# Substitutions in a minibinder against FliT

FliT is a small helical protein, known as a chaperone in the assembly of the bacterial flagellum. The target here was FliT from Paenibacillus, possibly represented by only one domain, and the binder was a helical protein of 93 residues.

Target sequence: MDDNIEYLISKLEDAASQMIGRLQMVSYEELVSYVDERQDIINQLEMKLNVNPPDDRQRARISAIIDSDSAVRRKIELFKNEAADWLQQKERKKVQRNAYESVYQQPDSILLDQKK

Starting binder sequence: MEEESEEEQLALLNFKLFLILARVGGLIRAEENPEFEDEFEEIARLIIKAENADNKKLEAIRKILIRLLRAGDKADKESVKKIIEEIKEVIKE

Predicted starting complex, target first:
Amino acid sequence: MDDNIEYLISKLEDAASQMIGRLQMVSYEELVSYVDERQDIINQLEMKLNVNPPDDRQRARISAIIDSDSAVRRKIELFKNEAADWLQQKERKKVQRNAYESVYQQPDSILLDQKK
Amino acid sequence: MEEESEEEQLALLNFKLFLILARVGGLIRAEENPEFEDEFEEIARLIIKAENADNKKLEAIRKILIRLLRAGDKADKESVKKIIEEIKEVIKE
Repeated sequence: MDDNIEYLISKLEDAASQMIGRLQMVSYEELVSYVDERQDIINQLEMKLNVNPPDDRQRARISAIIDSDSAVRRKIELFKNEAADWLQQKERKKVQRNAYESVYQQPDSILLDQKK
Repeated sequence: MEEESEEEQLALLNFKLFLILARVGGLIRAEENPEFEDEFEEIARLIIKAENADNKKLEAIRKILIRLLRAGDKADKESVKKIIEEIKEVIKE
């Protein structure tokens, strides 16, 4: 049995506990770092557990980490919604500008062309 | 299937979270650099295409995308196009 499995699970538990405790105040960049850095730990854990399958306690600990991710996912979705709202506003402004330009094209223009 | 191990479930969940964050990052960069909208749409299409890739491909794609996410407002069009080509090469493999 590789005691690195216990260490890797503990790292994931500690990281999850810290993230959950700070979740309301976390920045997008902090979430990126959390998810990216955690992937490295998960990759190592997967390799170890492929050789030495987890016992029931280790399975329960990993499941608890999975359960904690629902709150993290919700936070990420809030950032996604903020960015999507911005994009929708931008698309609305782009459509308004194009319609405005179509109406206000040069007086001697016979063109109603949408390619501009 | 529903029989994947807990560690496999965690790995898949974490990749899904990362891919969502990468799409959010693309929107942020599109806001900062409107001339890159086509490039970020292409990245989004590539992320969707890669969603069911094996773990090795997903890992390679993560390493590529984290460069985009870390660049912040320093991303330029050439570096974004390079990211697109690197992702395409990984998916093609």

The site lay along the target's helices, where nonpolar residues such as Val32, Val35, Ile42 and Ile76 were bordered by charged ones, including Asp36, Asp40, Arg59 and Lys90. The binder's first helix made most of the starting contacts, its third helix lay beside the target's aspartates, and its second reached Lys90.

All structures and binding effects described here were computed, not measured. Each variant was made from, and compared with, the best design up to that point, called the parent sequence.

## L69R

Leu69, in the binder's third helix, packed against the target's Val32. With L69R, the modelled complex seemed more loosely bound. Arg69 still touched Val32 and formed a salt bridge with the target's Asp36, but binder Phe18 and Leu27 lost contact with target Val35 and Leu87, respectively. An exposed ion pair must compete with water, and this one probably could not repay the lost packing.

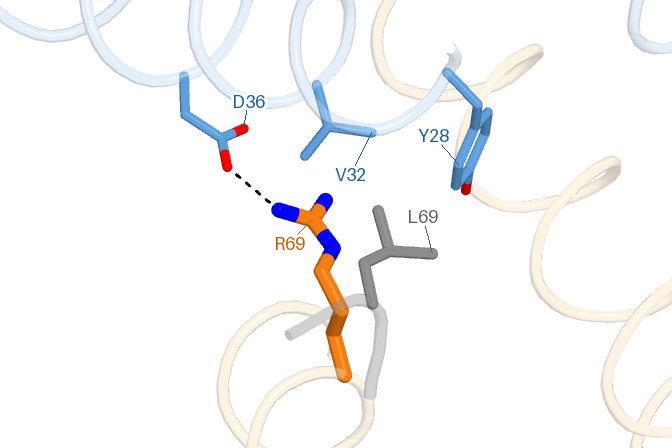
L69R beside target Tyr28, Val32 and Asp36, with the old side chain in gray, the new one in orange and the target's residues in blue. Dashes in these pictures mark polar contacts in a single prediction; the text goes by what most predictions agree on, which may be fewer bonds.

## L69M

The same leucine, resting on the target's Val32, was replaced by methionine. In this binder, L69M was predicted to impair binding. Met69 kept the Val32 contact, and no contacts were lost elsewhere, so the cause was not evident. Methionine's flexible chain may have cost more to immobilize than the branched leucine.

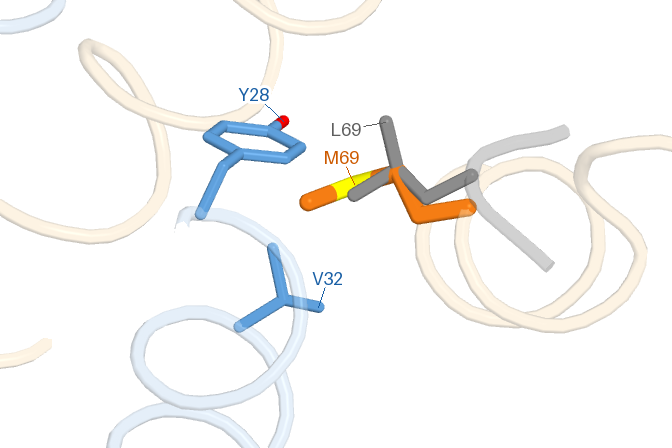
L69M with target Tyr28 and Val32.

## I66F

Binder Ile66, a helical turn away, lay against the target's Asp36. Swapping in I66F was expected to leave a weaker binder. Phe66 still met Asp36, and distant salt bridges appeared, from binder Glu41 to target Lys94 and from binder Arg45 to target Glu91. These contacts did not explain the decline, although a rigid ring may have fitted poorly beside the aspartate.

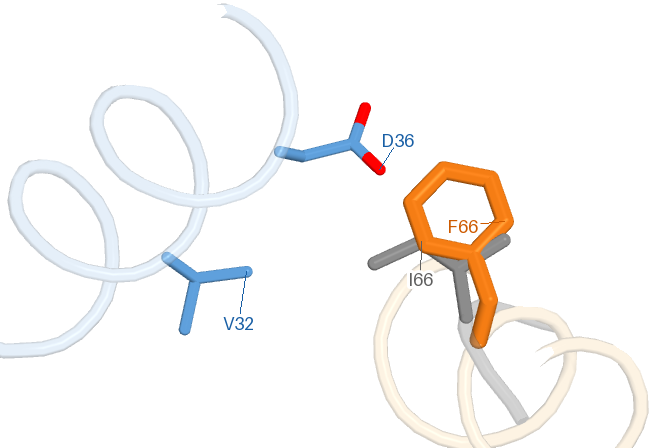
I66F with target Val32 and Asp36.

## L10H+R62I

Leu10, in the binder's first helix, nestled among the target's Ile42, Ile62, Ile65 and Ile66. Binder Arg62, in the third helix, formed salt bridges with target Asp36 and Asp40, hydrogen-bonded to the Asp36 backbone and touched Gln39. L10H+R62I sharply reduced predicted affinity, and the variant could not be placed reliably on the target. Histidine brought a polar ring to a nonpolar patch, while isoleucine offered no charge to the aspartates. Either substitution could have been responsible.

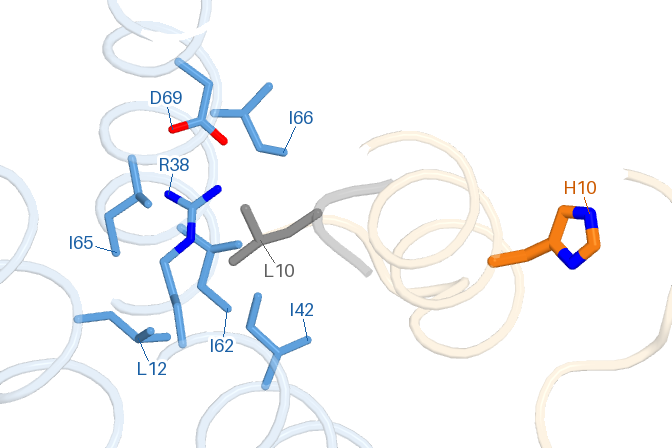
L10H, with the variant laid onto the parent's pose, among target residues including Ile42, Ile62, Ile65 and Ile66.

## L21V

Binder Leu21, in the first helix, was surrounded by the target's Tyr28, Leu31, Val32, Val35 and Ile76, and its backbone hydrogen-bonded to Tyr28. The L21V variant's predicted engagement with the target faded greatly, and no dependable binding geometry emerged. Valine is shorter than leucine and less favorable in a helix, so it probably left this pocket underfilled and may have unsettled the backbone.

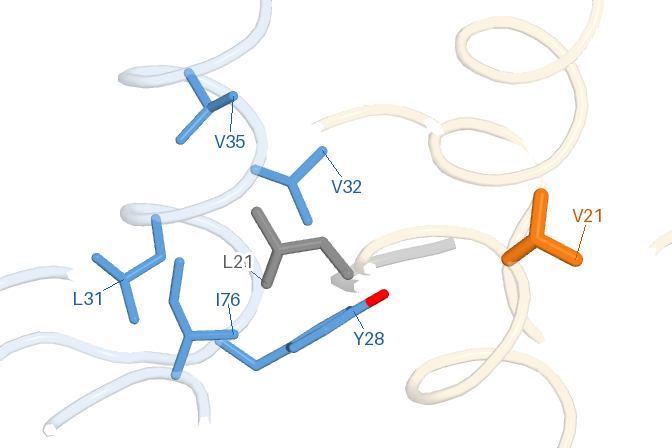
L21V, with the variant laid onto the parent's pose, among target Tyr28, Leu31, Val32, Val35 and Ile76.

## E6I+I66V

Glu6, near the binder's amino terminus, touched the target's Arg59 and Ile62 and paired with the arginine's charge. Binder Ile66 lay on target Asp36. Together, E6I+I66V weakened computed binding. Ile6 gave up the salt bridge but extended its packing to the target's Ser63 and Ile66. Val66 only grazed Asp36, and binder Leu10 lost target Ile65. Looser packing at these two places may have mattered, but the effects of the substitutions could not be separated.

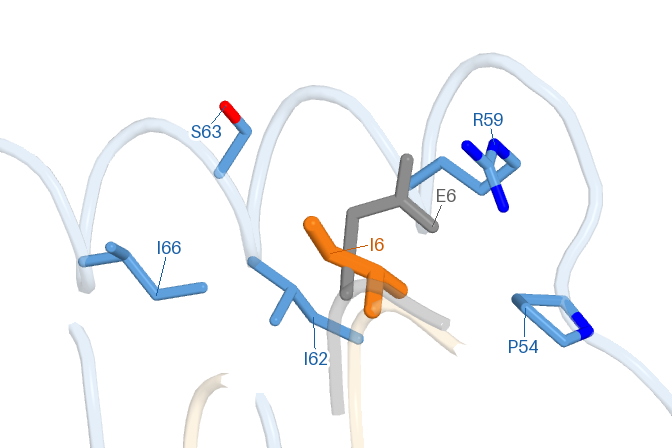
E6I with target Pro54, Arg59, Ile62, Ser63 and Ile66.

## K49E

Lys49, in the binder's second helix, had no lasting contact with the target. With K49E, the modelled complex seemed much more loosely bound. Glu49 made no lasting contact either, so the interface offered no explanation. The charge reversal may have disturbed the binder's own helices, or added long-range repulsion from the acidic parts of the site.

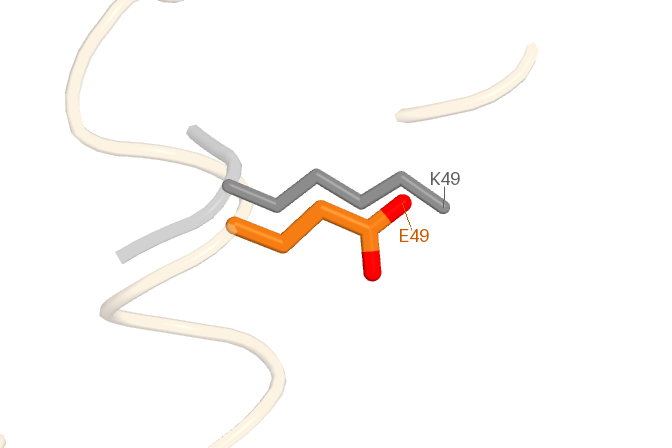
K49E, with the parent binder laid onto the new pose and no target residue near enough to be drawn.

## N55Y

Asn55, in the binder's third helix, only brushed the target's Glu46. When introduced, N55Y improved predicted binding. Tyr55 packed against the target's Asn43 and Glu46 and hydrogen-bonded to both, as well as to Gln39. Tyrosine combines a broad ring with a polar tip, which probably let it cover a polar surface that asparagine could scarcely reach. This variant became the parent sequence.

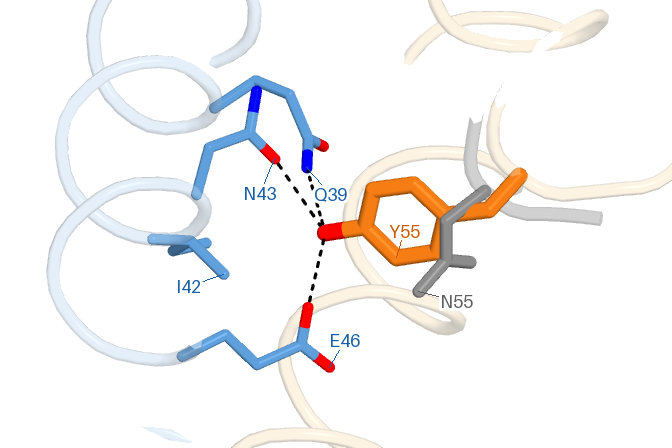
N55Y with target Gln39, Ile42, Asn43 and Glu46.

## L13N+I48L

In the new parent, Leu13 of the binder's first helix rested on the target's Asp69, while Ile48 of the second helix made no persistent contact. Swapping in L13N+I48L was expected to leave a far weaker binder. Asn13 made only glancing contact with target Ile66 and Asp69, Leu48 stayed off the interface, and binder Arg62 lost its hydrogen bond to the target's Asp36 backbone. Asparagine's poor helix propensity and reduced packing were plausible causes, though Leu48 could also have altered the binder's fold.

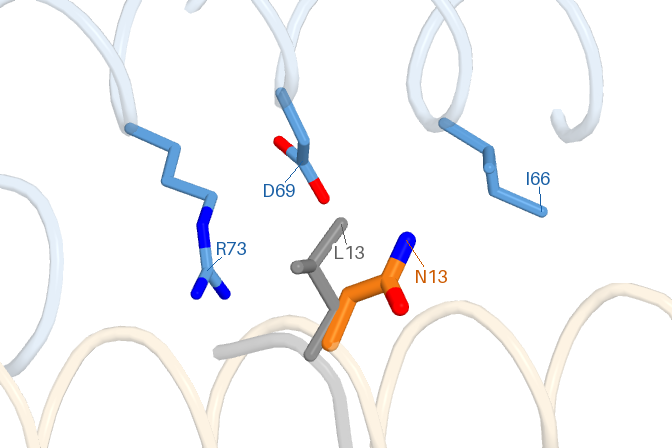
L13N with target Ile66, Asp69 and Arg73.

## L69R in the Tyr55 background

Binder Leu69 still lay on the target's Val32. In this background, L69R greatly reduced predicted affinity. Arg69 again touched Val32 and paired with Asp36. However, binder Phe15 and Phe18 lost contact with target Gln39 and Val35, respectively, and Tyr55 lost its hydrogen bond to target Asn43. The Phe18 contact disappeared in both arginine variants, suggesting that this long side chain disturbed the seating of the first helix.

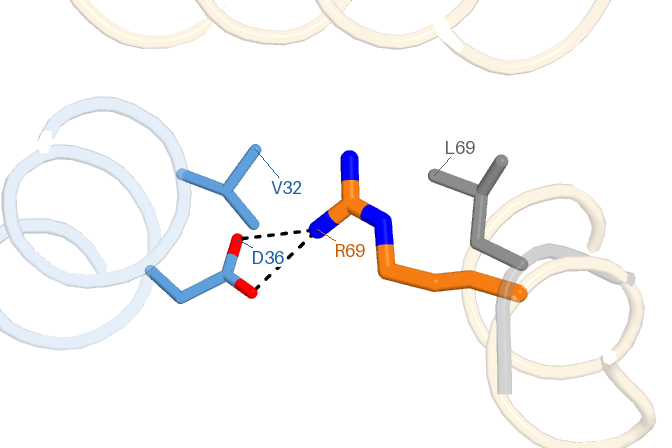
L69R, with the parent binder laid onto the new pose, beside target Val32 and Asp36.

## E41M

Glu41, in the binder's second helix, had no stable partner on the target. The E41M variant's modelled engagement with the target fell steeply. Met41 reached only the target's Leu87. Meanwhile, binder Tyr55 stopped packing on target Glu46, and binder Arg62 lost its hydrogen bond to the Asp36 backbone. In this setting, the small nonpolar gain apparently came at the expense of the third helix's fit.

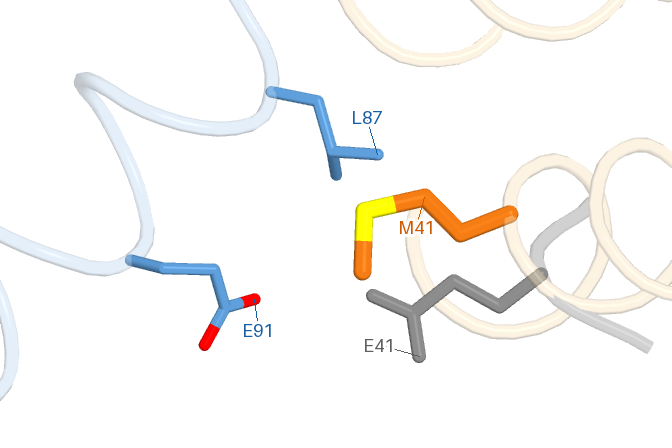
E41M with target Leu87 and Glu91.

## I66L

Binder Ile66, against the target's Asp36, was exchanged for its isomer. I66L markedly weakened computed binding. Leu66 still touched Asp36, but the neighboring binder Arg62 lost its hydrogen bond to that residue's backbone. Moving the side chain's branch point may have displaced the arginine, although so small a contact change hardly accounted for so large an effect.

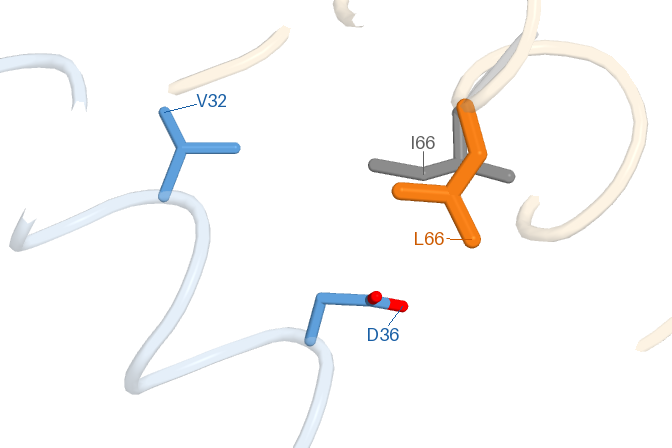
I66L with target Val32 and Asp36.

## L27M+E41M

Leu27, late in the binder's first helix, touched the target's Ala83 and Leu87, while binder Glu41 lacked a stable partner. With L27M+E41M, the modelled complex seemed more tightly bound, and this variant became the parent sequence.

Met27 lay against the target's Glu82 and Trp86, and Met41 now spread across Trp86, Leu87, Lys90 and Glu91. Farther away, the backbone of binder Glu8 gained a hydrogen bond to target Glu46, while Tyr55 lost its own. Because E41M alone had been unfavorable, the benefit depended on L27M. The shift at position 27 may have opened room for Met41 along the target helix. L27M was not tested alone, so cooperation remained an inference.

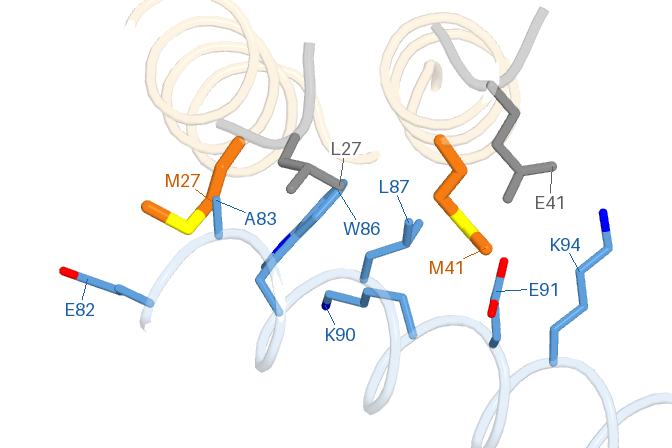
L27M+E41M with target residues including Glu82, Trp86, Leu87, Lys90 and Glu91.

## I66R

In this parent, binder Ile66 remained against the target's Asp36. Introducing I66R had essentially no effect on predicted binding. Arg66 kept that packing and formed salt bridges with target Asp36 and Asp40, but binder Leu69 lost target Val32 and binder Asn14 no longer packed on target Arg38. Charge pairing may have offset a poorer fit, a compensation unavailable to the nonpolar replacements. The parent sequence was retained.

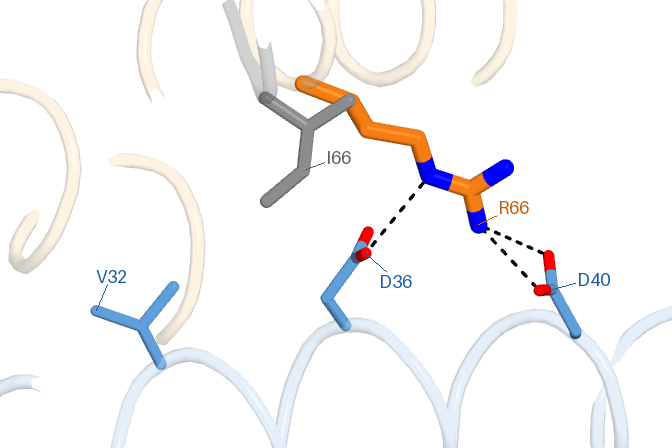
I66R with target Val32, Asp36 and Asp40.

## I20M

Ile20, in the binder's first helix, packed against the target's Ile76 and Lys80. Swapping in I20M was expected to leave a much weaker binder. Met20 kept both partners and reached Glu77, but binder Arg23 came close to the like-charged target Lys80. Binder Glu8 also lost its hydrogen bond to target Glu46, and Tyr55 its packing on target Asn43. The longer side chain may have nudged the helix out of position.

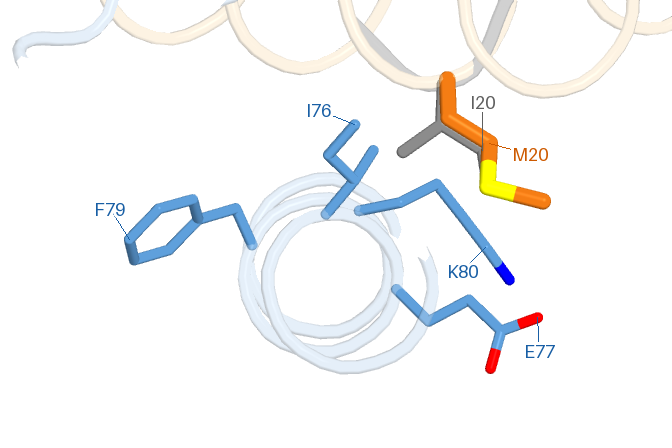
I20M with target Ile76, Glu77, Phe79 and Lys80.

## E6G

Binder Glu6 still touched the target's Ile62 and formed its salt bridge with Arg59. E6G was about neutral for predicted affinity. Gly6 made only marginal contact with target Ile62 and Ile66, and binder Glu8 lost its hydrogen bond to target Glu46 while Tyr55 regained one. The peripheral salt bridge probably contributed little, which also cast suspicion on the newly introduced residues in E6I+I66V. The parent sequence kept Glu6.

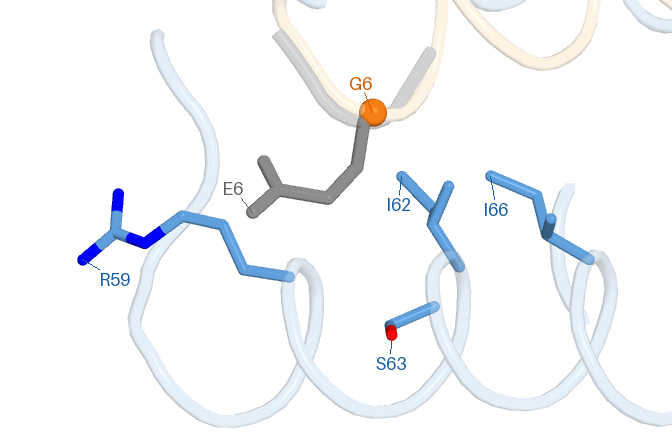
E6G with target Arg59, Ile62, Ser63 and Ile66.

## I20R

Binder Ile20, lying on the target's Ile76 and Lys80, was replaced by arginine. The I20R variant's predicted engagement with the target dropped sharply. Arg20 touched Ile76 and formed a salt bridge with Glu77, but its charge sat near Lys80. Along the same helix, binder Glu8 lost its hydrogen bond to target Glu46, and Leu13 lost target Arg73. Both long replacements thus brought positive charge near Lys80 and cost distant contacts, suggesting that compact isoleucine seated the helix better.

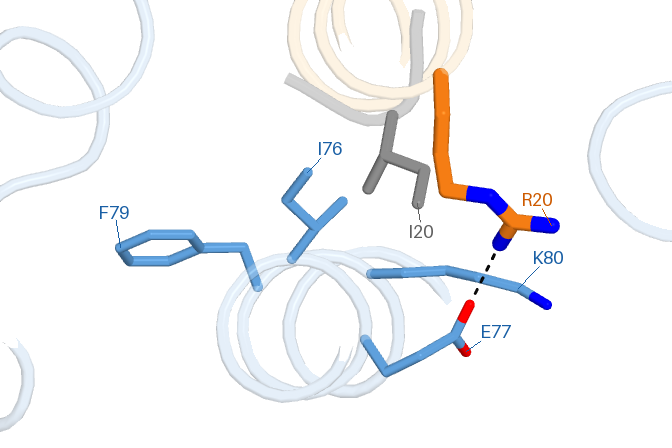
I20R with target Ile76, Glu77, Phe79 and Lys80.

## The resulting design and what FliT favors

The best design was L27M+E41M+N55Y. It was predicted to bind far better than the starting sequence, and its interface was modelled with confidence.

Final binder sequence: MEEESEEEQLALLNFKLFLILARVGGMIRAEENPEFEDEFMEIARLIIKAENADYKKLEAIRKILIRLLRAGDKADKESVKKIIEEIKEVIKE

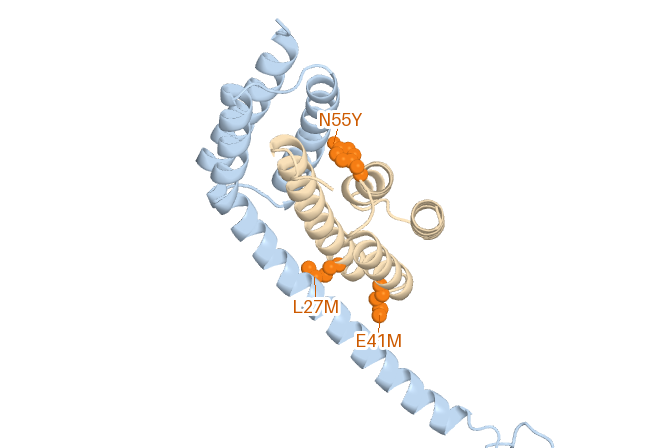
The whole final complex, with the target in pale blue, the binder in pale orange and the side chains that differ from the start as orange spheres.

The predictions favored a closely fitted, largely nonpolar first helix. Binder Leu21 filled the pocket formed by target Tyr28, Leu31, Val32, Val35 and Ile76, and compact Ile20 suited the surface beside Lys80. Binder Leu10 and Leu13 also appeared worth keeping, though each was changed only alongside another residue. Binder Asn14 hydrogen-bonded to target Val35, Arg38 and Gln39 but went untested, and Glu6 appeared dispensable.

On the binder's third helix, the models favored tyrosine at 55 against target Asn43 and Glu46, and leucine at 69 against Val32. Position 66 accepted isoleucine or arginine beside the target's aspartates, which binder Arg62 also engaged. Around target Trp86 and Leu87, methionine at binder position 41 was favored only together with methionine at 27.

The predictions argued against shortening Leu21, lengthening Ile20, placing phenylalanine or leucine at 66, and reversing the charge of Lys49, even though that binder residue lay off the interface. No substitution that formed a salt bridge of its own improved predicted binding. The favored designs instead covered more of the target's helices while largely preserving the existing packing.